# Nanobody swaps against a DUF3024 domain-containing protein

The target, a DUF3024 domain-containing protein from *Quatrionicoccus australiensis*: MTLPVLIRHLAQTKIEAYCNQRLPAHLPEQVRIDIEIDGDAVTLVESRPHFQHPERWSRLPVARFCFNPASNTWTLFRPHFGPHETWLPYPAKPERDLEKLISLLDTDQTGAFWG

The starting nanobody, numbered sequentially: QVQLVESGGGLVQAGDSLRLSCAASGRTSSIKALAWFRQAPGKEREFVAAIRLRRDAPYYADSVRGRFTISKDNAKNTVNLRMNSLKSEDTAIYYCAAMTKSPLFLSFSPSKVNYWGQGTQVTVSS

Backbone model:
């Protein structure tokens, strides 16, 4: 785990608040938003029941936020849809304030996140 | 400009199935999601189902979940609504809707719709 504990807690709190504010109560059976923390990255994943095996959840990558402790900034990544899960930089500058990047995720001007 | 044309409406009996289609034409590259709304007499237009086109991710109102299926056909630039186990409560004008922004967490208000179709009548007799 390379993400400092305080930064991890702040990021998790802000991203959870964003997701909870947006999920309608009647839809958790159709879709979930999960937050994955691994290394210096916080990843949002949309999950849906698998078509053929409804006890399983299919994974749909949404967004990734990577923290750089040297600059104390976050960088936003968008998923690349192909045979392998890969992440490409979203065209936005690194930000100290994670909420600026969450705003870009919410606006989703290109459709890269929620499209 | 985007134009939406619905087809497949009609008169059926309770328990029957019906398939609606919506063909989109014009400047469709800006469309992120397609949806169906319906309006029964004396009621406000309400969300039925939507699909986010890039992710192929369907969403349903609780009243139709398990009975209706929304799907897209990329080759024909259409979206379909298969309606099974129809009830008299499903009687309404069904409107195809297009959104140029993906609906976040299923906020499918009519105010978020950028383009509407003309509507197709579905009547379910008991």
């Amino acid at each position: 785990m390379t993400l400092p504990v305080l930064i991890r807690h702040l990021a998790q709190t802000k991203i959870e608040a964003y997701c909870n504010q947006r999920l309608p109560a009647h839809l958790p059976e159709q879709v979930r938003i999960d937050i994955e923390i691994d290394g210096d990255a916080v990843t949002l994943v949309e999950s849906r029941p698998h078509f053929q095996h409804p006890e399983r959840w299919s994974r749909l990558p949404v967004a990734r936020f990577c923290f750089n402790p040297a600059s104390n900034t976050w960088t936003l990544f968008r998923p690349h849809f192909g045979p392998h899960e890969t992440w490409l930089p979203y065209p936005a500058k690194p930000e100290r304030d994670l909420e600026k990047l969450i705003s870009l995720l919410d606006t989703d001007q290109t459709g890269a996140f929620w499209g | 400009q985007v134009q939406l044309v619905e087809s497949g409406g009609g008169l059926v009996q309770a328990g029957d199935s019906l398939r609606l289609s919506c063909a989109a034409s014009g400047r469709t590259s800006s469309i992120k999601a397609l949806a169906w709304f319906r309006q029964a007499p004396g009621k406000e237009r309400e969300f039925v189902a939507a699909i986010r086109l890039r992710r192929d991710a369907p969403y349903y109102a609780d009243s139709v979940r398990g009975r209706f299926t929304i799907s897209k056909d990329n080759a024909k630039n259409t979206v379909n609504l298969r309606m099974n186990s129809l009830k008299s409560e499903d009687t309404a004008i069904y409107y195809c809707a297009a959104m140029t922004k993906s609906p976040l967490f299923l906020s499918f208000s009519p105010s978020k719709v950028n383009y509407w179709g003309q509507g197709t009548q579905v009547t379910v007799s008991s």

All structures and outcomes here reflect a prediction model's view of the interface, not laboratory measurements.

## Y59→F, L104→I and F105→S

Swapping Y59→F in CDR2 with L104→I and F105→S in CDR3 left predicted binding about unchanged, so the starting design remained the running best. F59 lacked the hydroxyl that had hydrogen-bonded to target E46. Serine gave up F105's packing against target R22, L23, I33 and W114, only grazing R22. However, I104 settled against L23 and W114, which may have compensated.

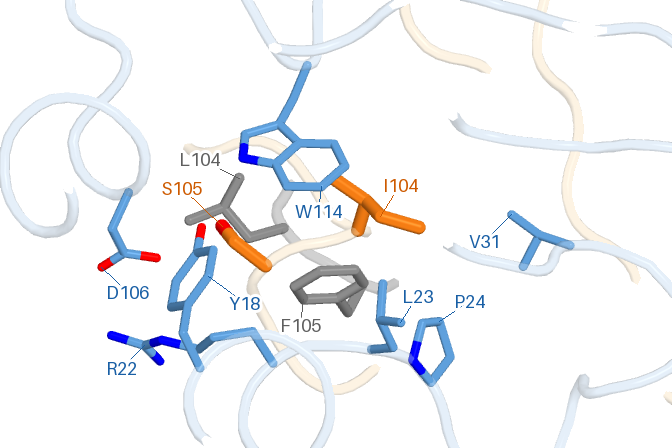
F105→S and L104→I, with old side chains gray, new ones orange, and target residues including R22, L23 and W114 blue. These views use one predicted model apiece and draw its polar contacts as dashes; the description keeps to bonds found in a majority of the models.

## L104→P and S107→L

The CDR3 swaps L104→P and S107→L were predicted to boost binding and entered the running best. L104 had only brushed target D106 and W114, whereas proline rested against W114. Position 107 made no steady contact before or after. Proline may also have stiffened the loop, although neither swap was tested alone.

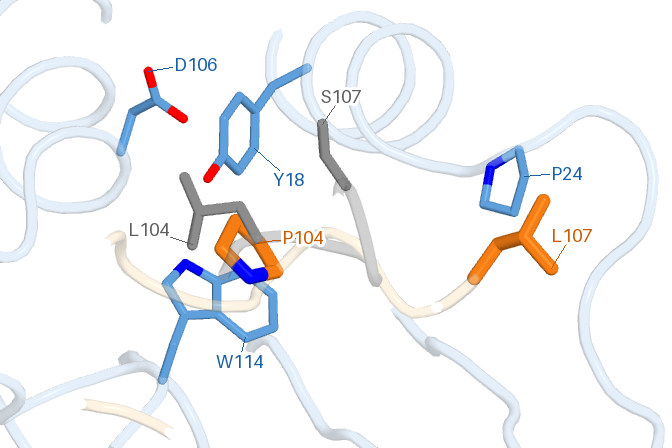
L104→P and S107→L with target Y18, P24, D106 and W114.

## S102→P and P104→I

With S102→P and P104→I in CDR3, the design underperformed in silico and was dropped. P102 lay against target W114 and G115, and I104 reached target R22, D106 and W114, but serine's hydrogen bond to target D108 disappeared. The extra packing may not have repaid that loss.

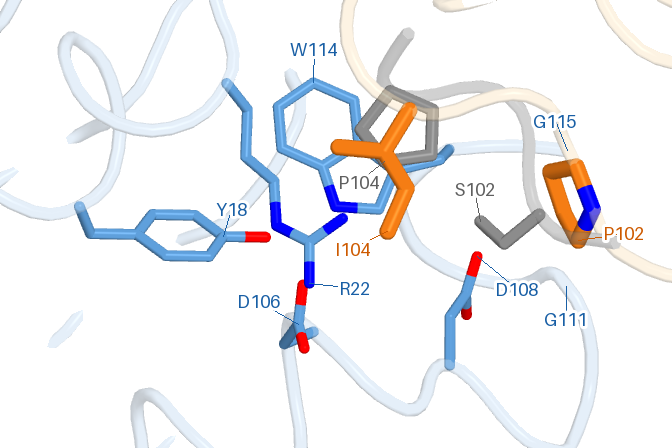
S102→P and P104→I with target R22, D108, W114 and G115.

## R55→A and P58→I

The predicted effect of R55→A and P58→I in CDR2 was negative, and neither was kept. R55 had hydrogen-bonded to the target backbone at P61 and F113 while lying against F81 and G115, and P58 had shared a backbone hydrogen bond with target R48. The variant could not be placed reliably, plausibly because alanine lacks arginine's reach and hydrogen-bond donors.

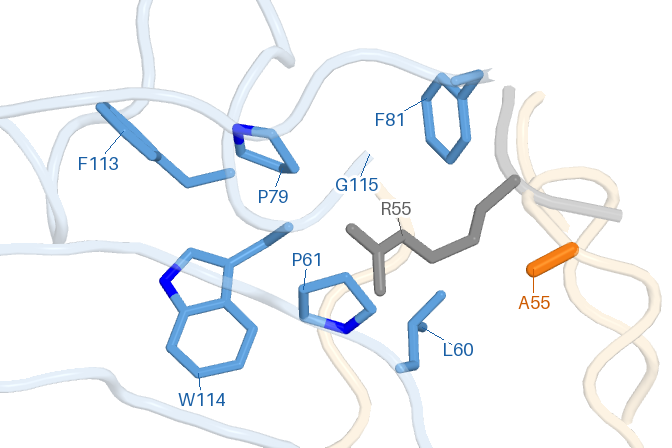
R55→A with target P61, F81, F113 and G115.

## P58→T and L106→G

Combining P58→T in CDR2 with L106→G in CDR3 gave a design that outperformed the running best in silico and replaced it. Threonine preserved the backbone hydrogen bond with target R48. Glycine surrendered leucine's contact with target L23 and only skimmed E46. Elsewhere, binder A57, K101 and F105 gained contacts with target L60, T107 and Y18, respectively, suggesting that the loops had settled differently.

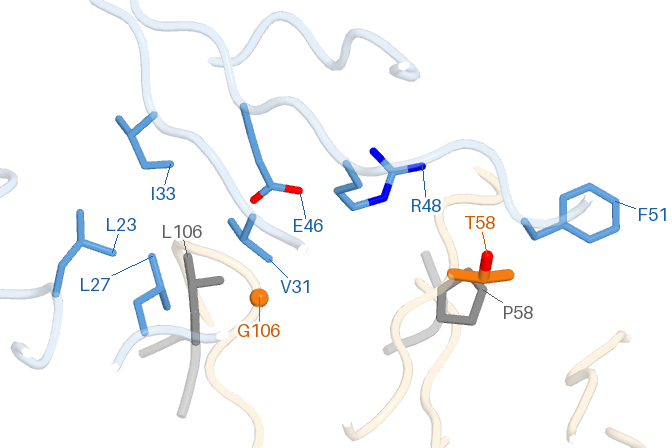
L106→G and P58→T with target L23, E46 and R48.

## R52→Y, R54→I and K101→E

Together, R52→Y and R54→I in CDR2 and K101→E in CDR3 were predicted to diminish binding sharply and were discarded. R52 had formed a salt bridge with target E46, and K101 a hydrogen bond to the backbone of target T107. Replacing R54 might have eased repulsion from target R78, but that arginine had also leaned on target F81 and G115. No dependable complex emerged to separate these effects.

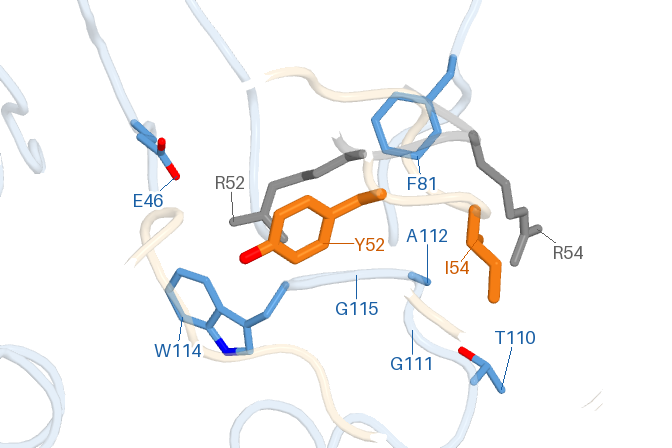
R54→I and R52→Y with target E46, F81, W114 and G115.

## P104→K and F105→Y

A design carrying P104→K and F105→Y in CDR3 was expected to be a much weaker binder and was set aside. P104 had contacted target W114, while F105 had nestled among target Y18, C19, R22, L23, I33 and W114. A charge and a hydroxyl may suit this largely nonpolar patch poorly, though the variant's placement was too uncertain to tell.

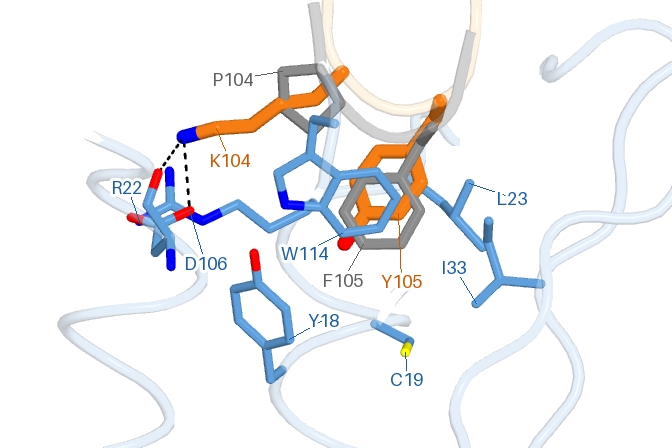
F105→Y and P104→K with target Y18, C19, L23, I33 and W114.

## R55→P and S102→G

The step pairing R55→P in CDR2 with S102→G in CDR3 underperformed severely in silico, leaving the running best unchanged. No reliable binding mode was found. Proline could not supply arginine's hydrogen bonds to the backbone of target P61 and F113, and glycine removed a side chain that had adjoined target W114. Either swap could also have altered loop shape.

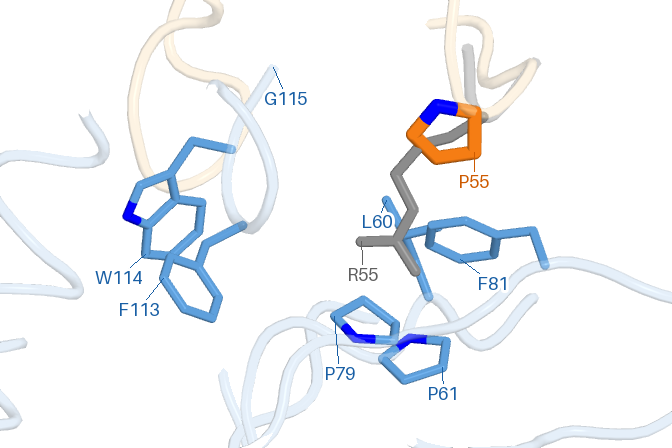
R55→P with target L60, P61, F81 and F113.

## Y59→H and F105→H

For Y59→H in CDR2 and F105→H in CDR3, the predicted effect was strongly negative, and both were dropped. Y59 had hydrogen-bonded to target E46 and lain along R48, while F105 had occupied the nonpolar patch. Smaller, more polar histidine may have filled neither role, but the new contacts could not be established.

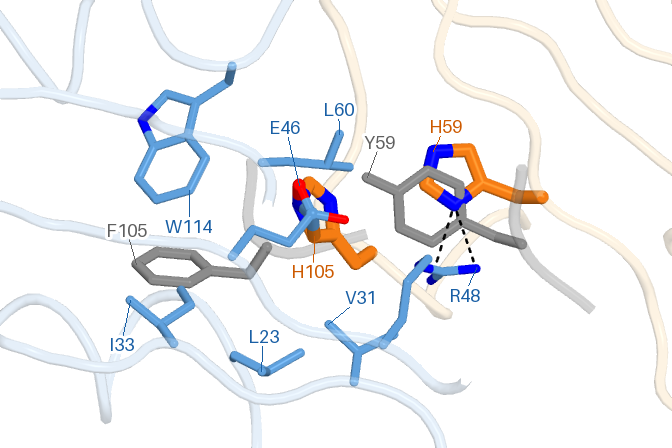
F105→H and Y59→H with target L23, I33, E46, R48 and W114.

## L34→M and N114→D

Introducing L34→M in CDR1 and N114→D in CDR3 produced what was expected to be a stronger binder, the new running best. Neither position touched the target steadily before or after. Binder R55 gained packing with target P79 and W114, while binder R52 lost its hydrogen bond to the W114 backbone. These contacts did not clearly explain the gain.

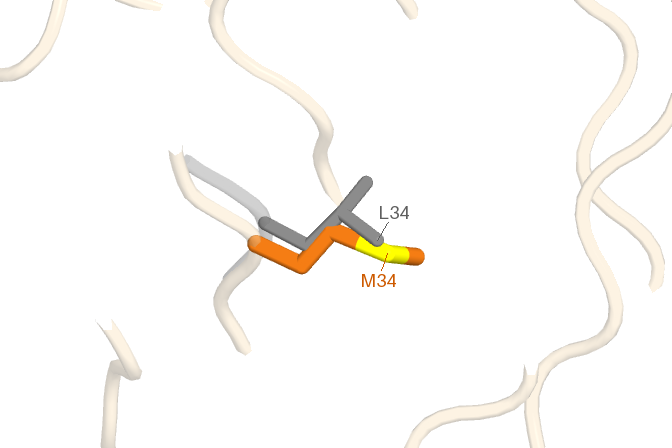
L34→M, with no target residue near enough to be drawn.

## F105→V and L107→R

The CDR3 pair F105→V and L107→R was predicted to diminish binding greatly and was not retained. Valine offered less surface than phenylalanine to the patch around target L23 and I33, and arginine put a charge where leucine had come to rest against target P24. Either could explain why the model found no convincing arrangement.

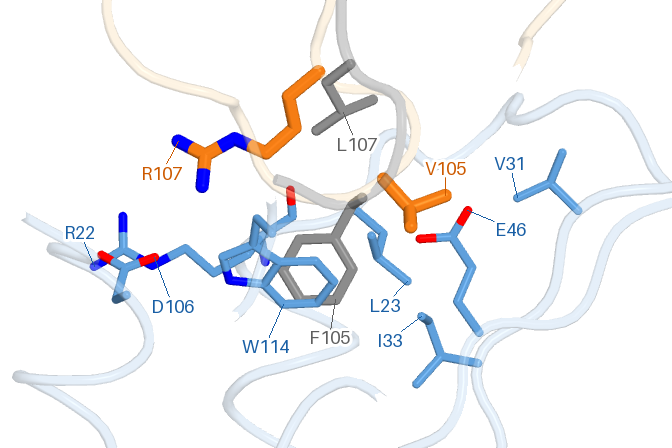
F105→V and L107→R with target R22, L23, I33 and W114.

## R52→F, R55→I and D56→Y

With R52→F, R55→I and D56→Y in CDR2, the nanobody underperformed by a wide margin in silico and was discarded. Its position on the target was unresolved. D56 had made no steady contact, but R52 had paired with target E46 and R55 had bonded to the target backbone. Hydrophobic replacements could reproduce neither polar interaction, a likely cost.

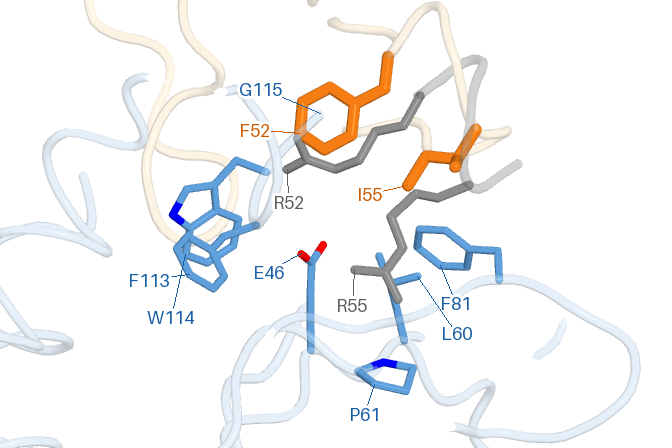
R55→I and R52→F with target E46, P61, F113 and W114.

## T58→P and P104→L

Reverting T58→P in CDR2 and P104→L in CDR3 had a negative predicted effect, so T58 and P104 stayed. The backbone hydrogen bond with target R48 survived, and leucine reached target L23 as well as W114. However, the nanobody shifted, and its R55 lost contact with target L60 and P79. That displacement may have outweighed the local gain.

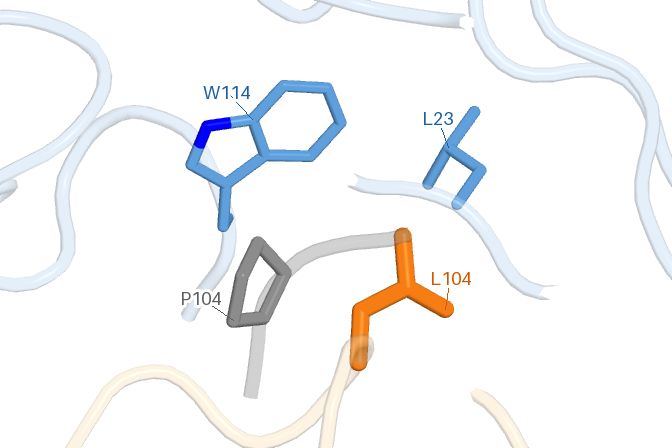
P104→L with target L23 and W114.

## Y59→N and F105→N

A far weaker binder was expected from Y59→N in CDR2 and F105→N in CDR3, and neither was adopted. The rings had covered target E46 and R48 on one side and the patch around I33 on the other. Short, polar asparagine probably could not replace that packing, although no trustworthy complex was available to confirm it.

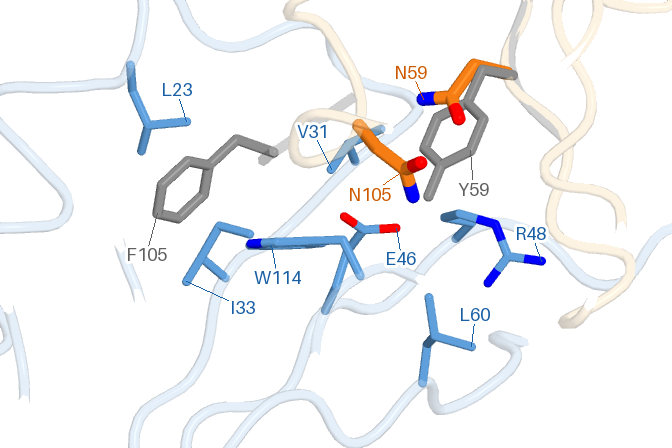
F105→N and Y59→N laid onto the earlier design's pose, with target I33, E46, R48 and W114.

## M99→Y, P103→V and P104→I

The CDR3 swaps M99→Y, P103→V and P104→I were predicted to boost binding and joined the running best. Their own contacts changed little: position 99 made no steady contact, 103 grazed target W114, and 104 still rested on it. Binder S102 traded W114 for a hydrogen bond with target D108, while binder R52 lost its salt bridge to target E46 and regained its bond to the W114 backbone. Removing adjacent prolines may have let the loop readjust.

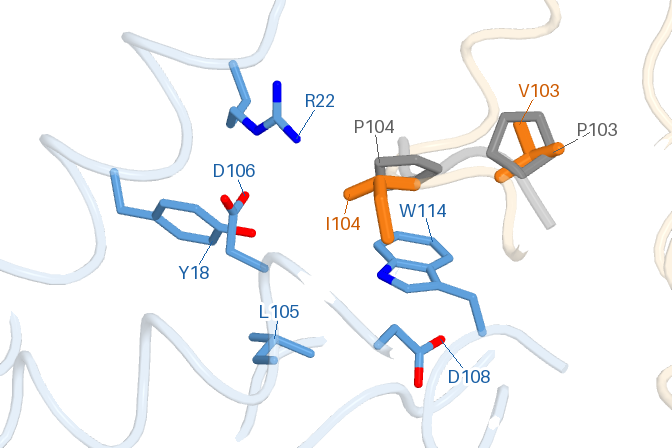
P104→I and P103→V with target Y18, R22, D108 and W114.

## R55→Y and S102→H

The predicted effect of R55→Y in CDR2 with S102→H in CDR3 was heavily negative, and the running best stood. R55 had bonded to the backbone of target P61 and F113, and S102 to target D108. The variant had no well-defined placement. Both rings can form hydrogen bonds, but perhaps not with the geometry these sites require.

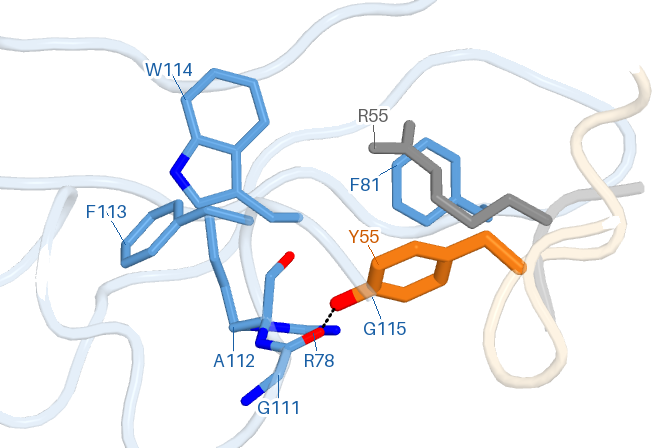
R55→Y with target R78, F81, F113 and W114.

## T58→E and F105→K

Carrying T58→E in CDR2 and F105→K in CDR3, the design greatly underperformed in silico and was dropped. Glutamate kept the backbone hydrogen bond with target R48. The nanobody shifted, however, and lysine met only target P24 instead of phenylalanine's broad patch, consistent with the cost of burying a charge.

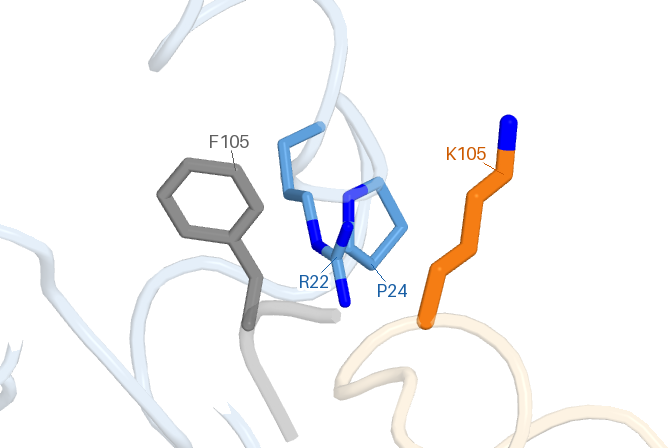
F105→K with target R22 and P24, the old binder laid onto the new pose.

## K32→T and F105→V

Swapping K32→T in CDR1 and F105→V in CDR3 was predicted to diminish binding steeply, so neither was kept. Threonine lost lysine's contact with target G115. Valine still met target R22, L23, I33 and W114 but no longer reached Y18 or C19. Both losses may have mattered, and binder R52's restored salt bridge with target E46 did not rescue the design.

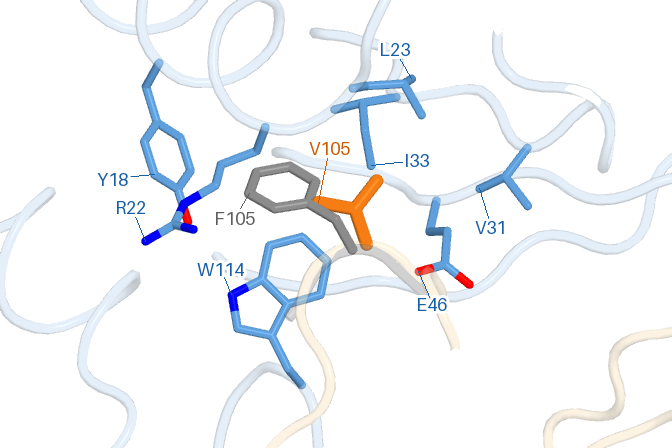
F105→V with target Y18, R22, L23, I33 and W114.

## The resulting design and the target's preferences

The overall best carried L34→M, P58→T, M99→Y, P103→V, L104→I, L106→G, S107→L and N114→D. Its interface was modelled with confidence, and it was expected to be a much stronger binder than the starting nanobody.

Its sequence: QVQLVESGGGLVQAGDSLRLSCAASGRTSSIKAMAWFRQAPGKEREFVAAIRLRRDATYYADSVRGRFTISKDNAKNTVNLRMNSLKSEDTAIYYCAAYTKSVIFGLFSPSKVDYWGQGTQVTVSS

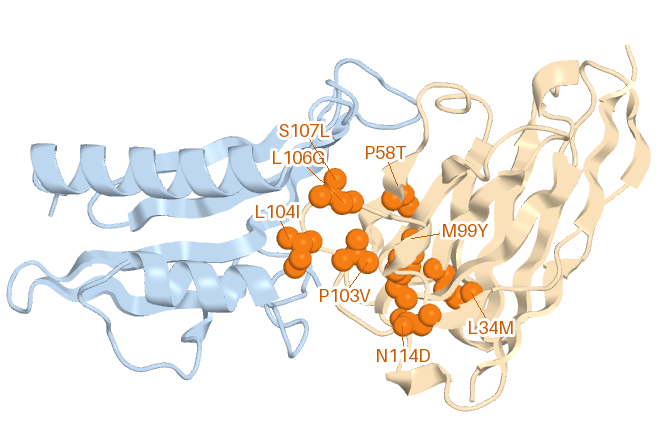
The whole final complex, with the target pale blue, the binder pale orange and side chains that differ from the start as orange spheres.

In CDR2, the predictions favored arginine at 55 to reach the target backbone at P61 and F113, arginine at 52 beside target W114, and tyrosine at 59 against target E46 and R48. The salt bridge from position 52 appeared dispensable.

In CDR3, they favored a small hydrogen-bonding serine at 102, a nonpolar isoleucine or proline at 104 against target W114, and phenylalanine at 105 in the patch formed by target Y18, C19, R22, L23, I33 and W114. Every design replacing F105 fared far worse except the early serine variant, in which I104 covered part of that patch.

Because swaps came in groups, these individual roles remained inferences. Overall, the predictions favored preserving the anchors while adjusting neighboring and noncontacting positions. They argued against trading the CDR2 arginines for nonpolar or aromatic residues, bringing charge into the nonpolar patch, or leaving that patch uncovered.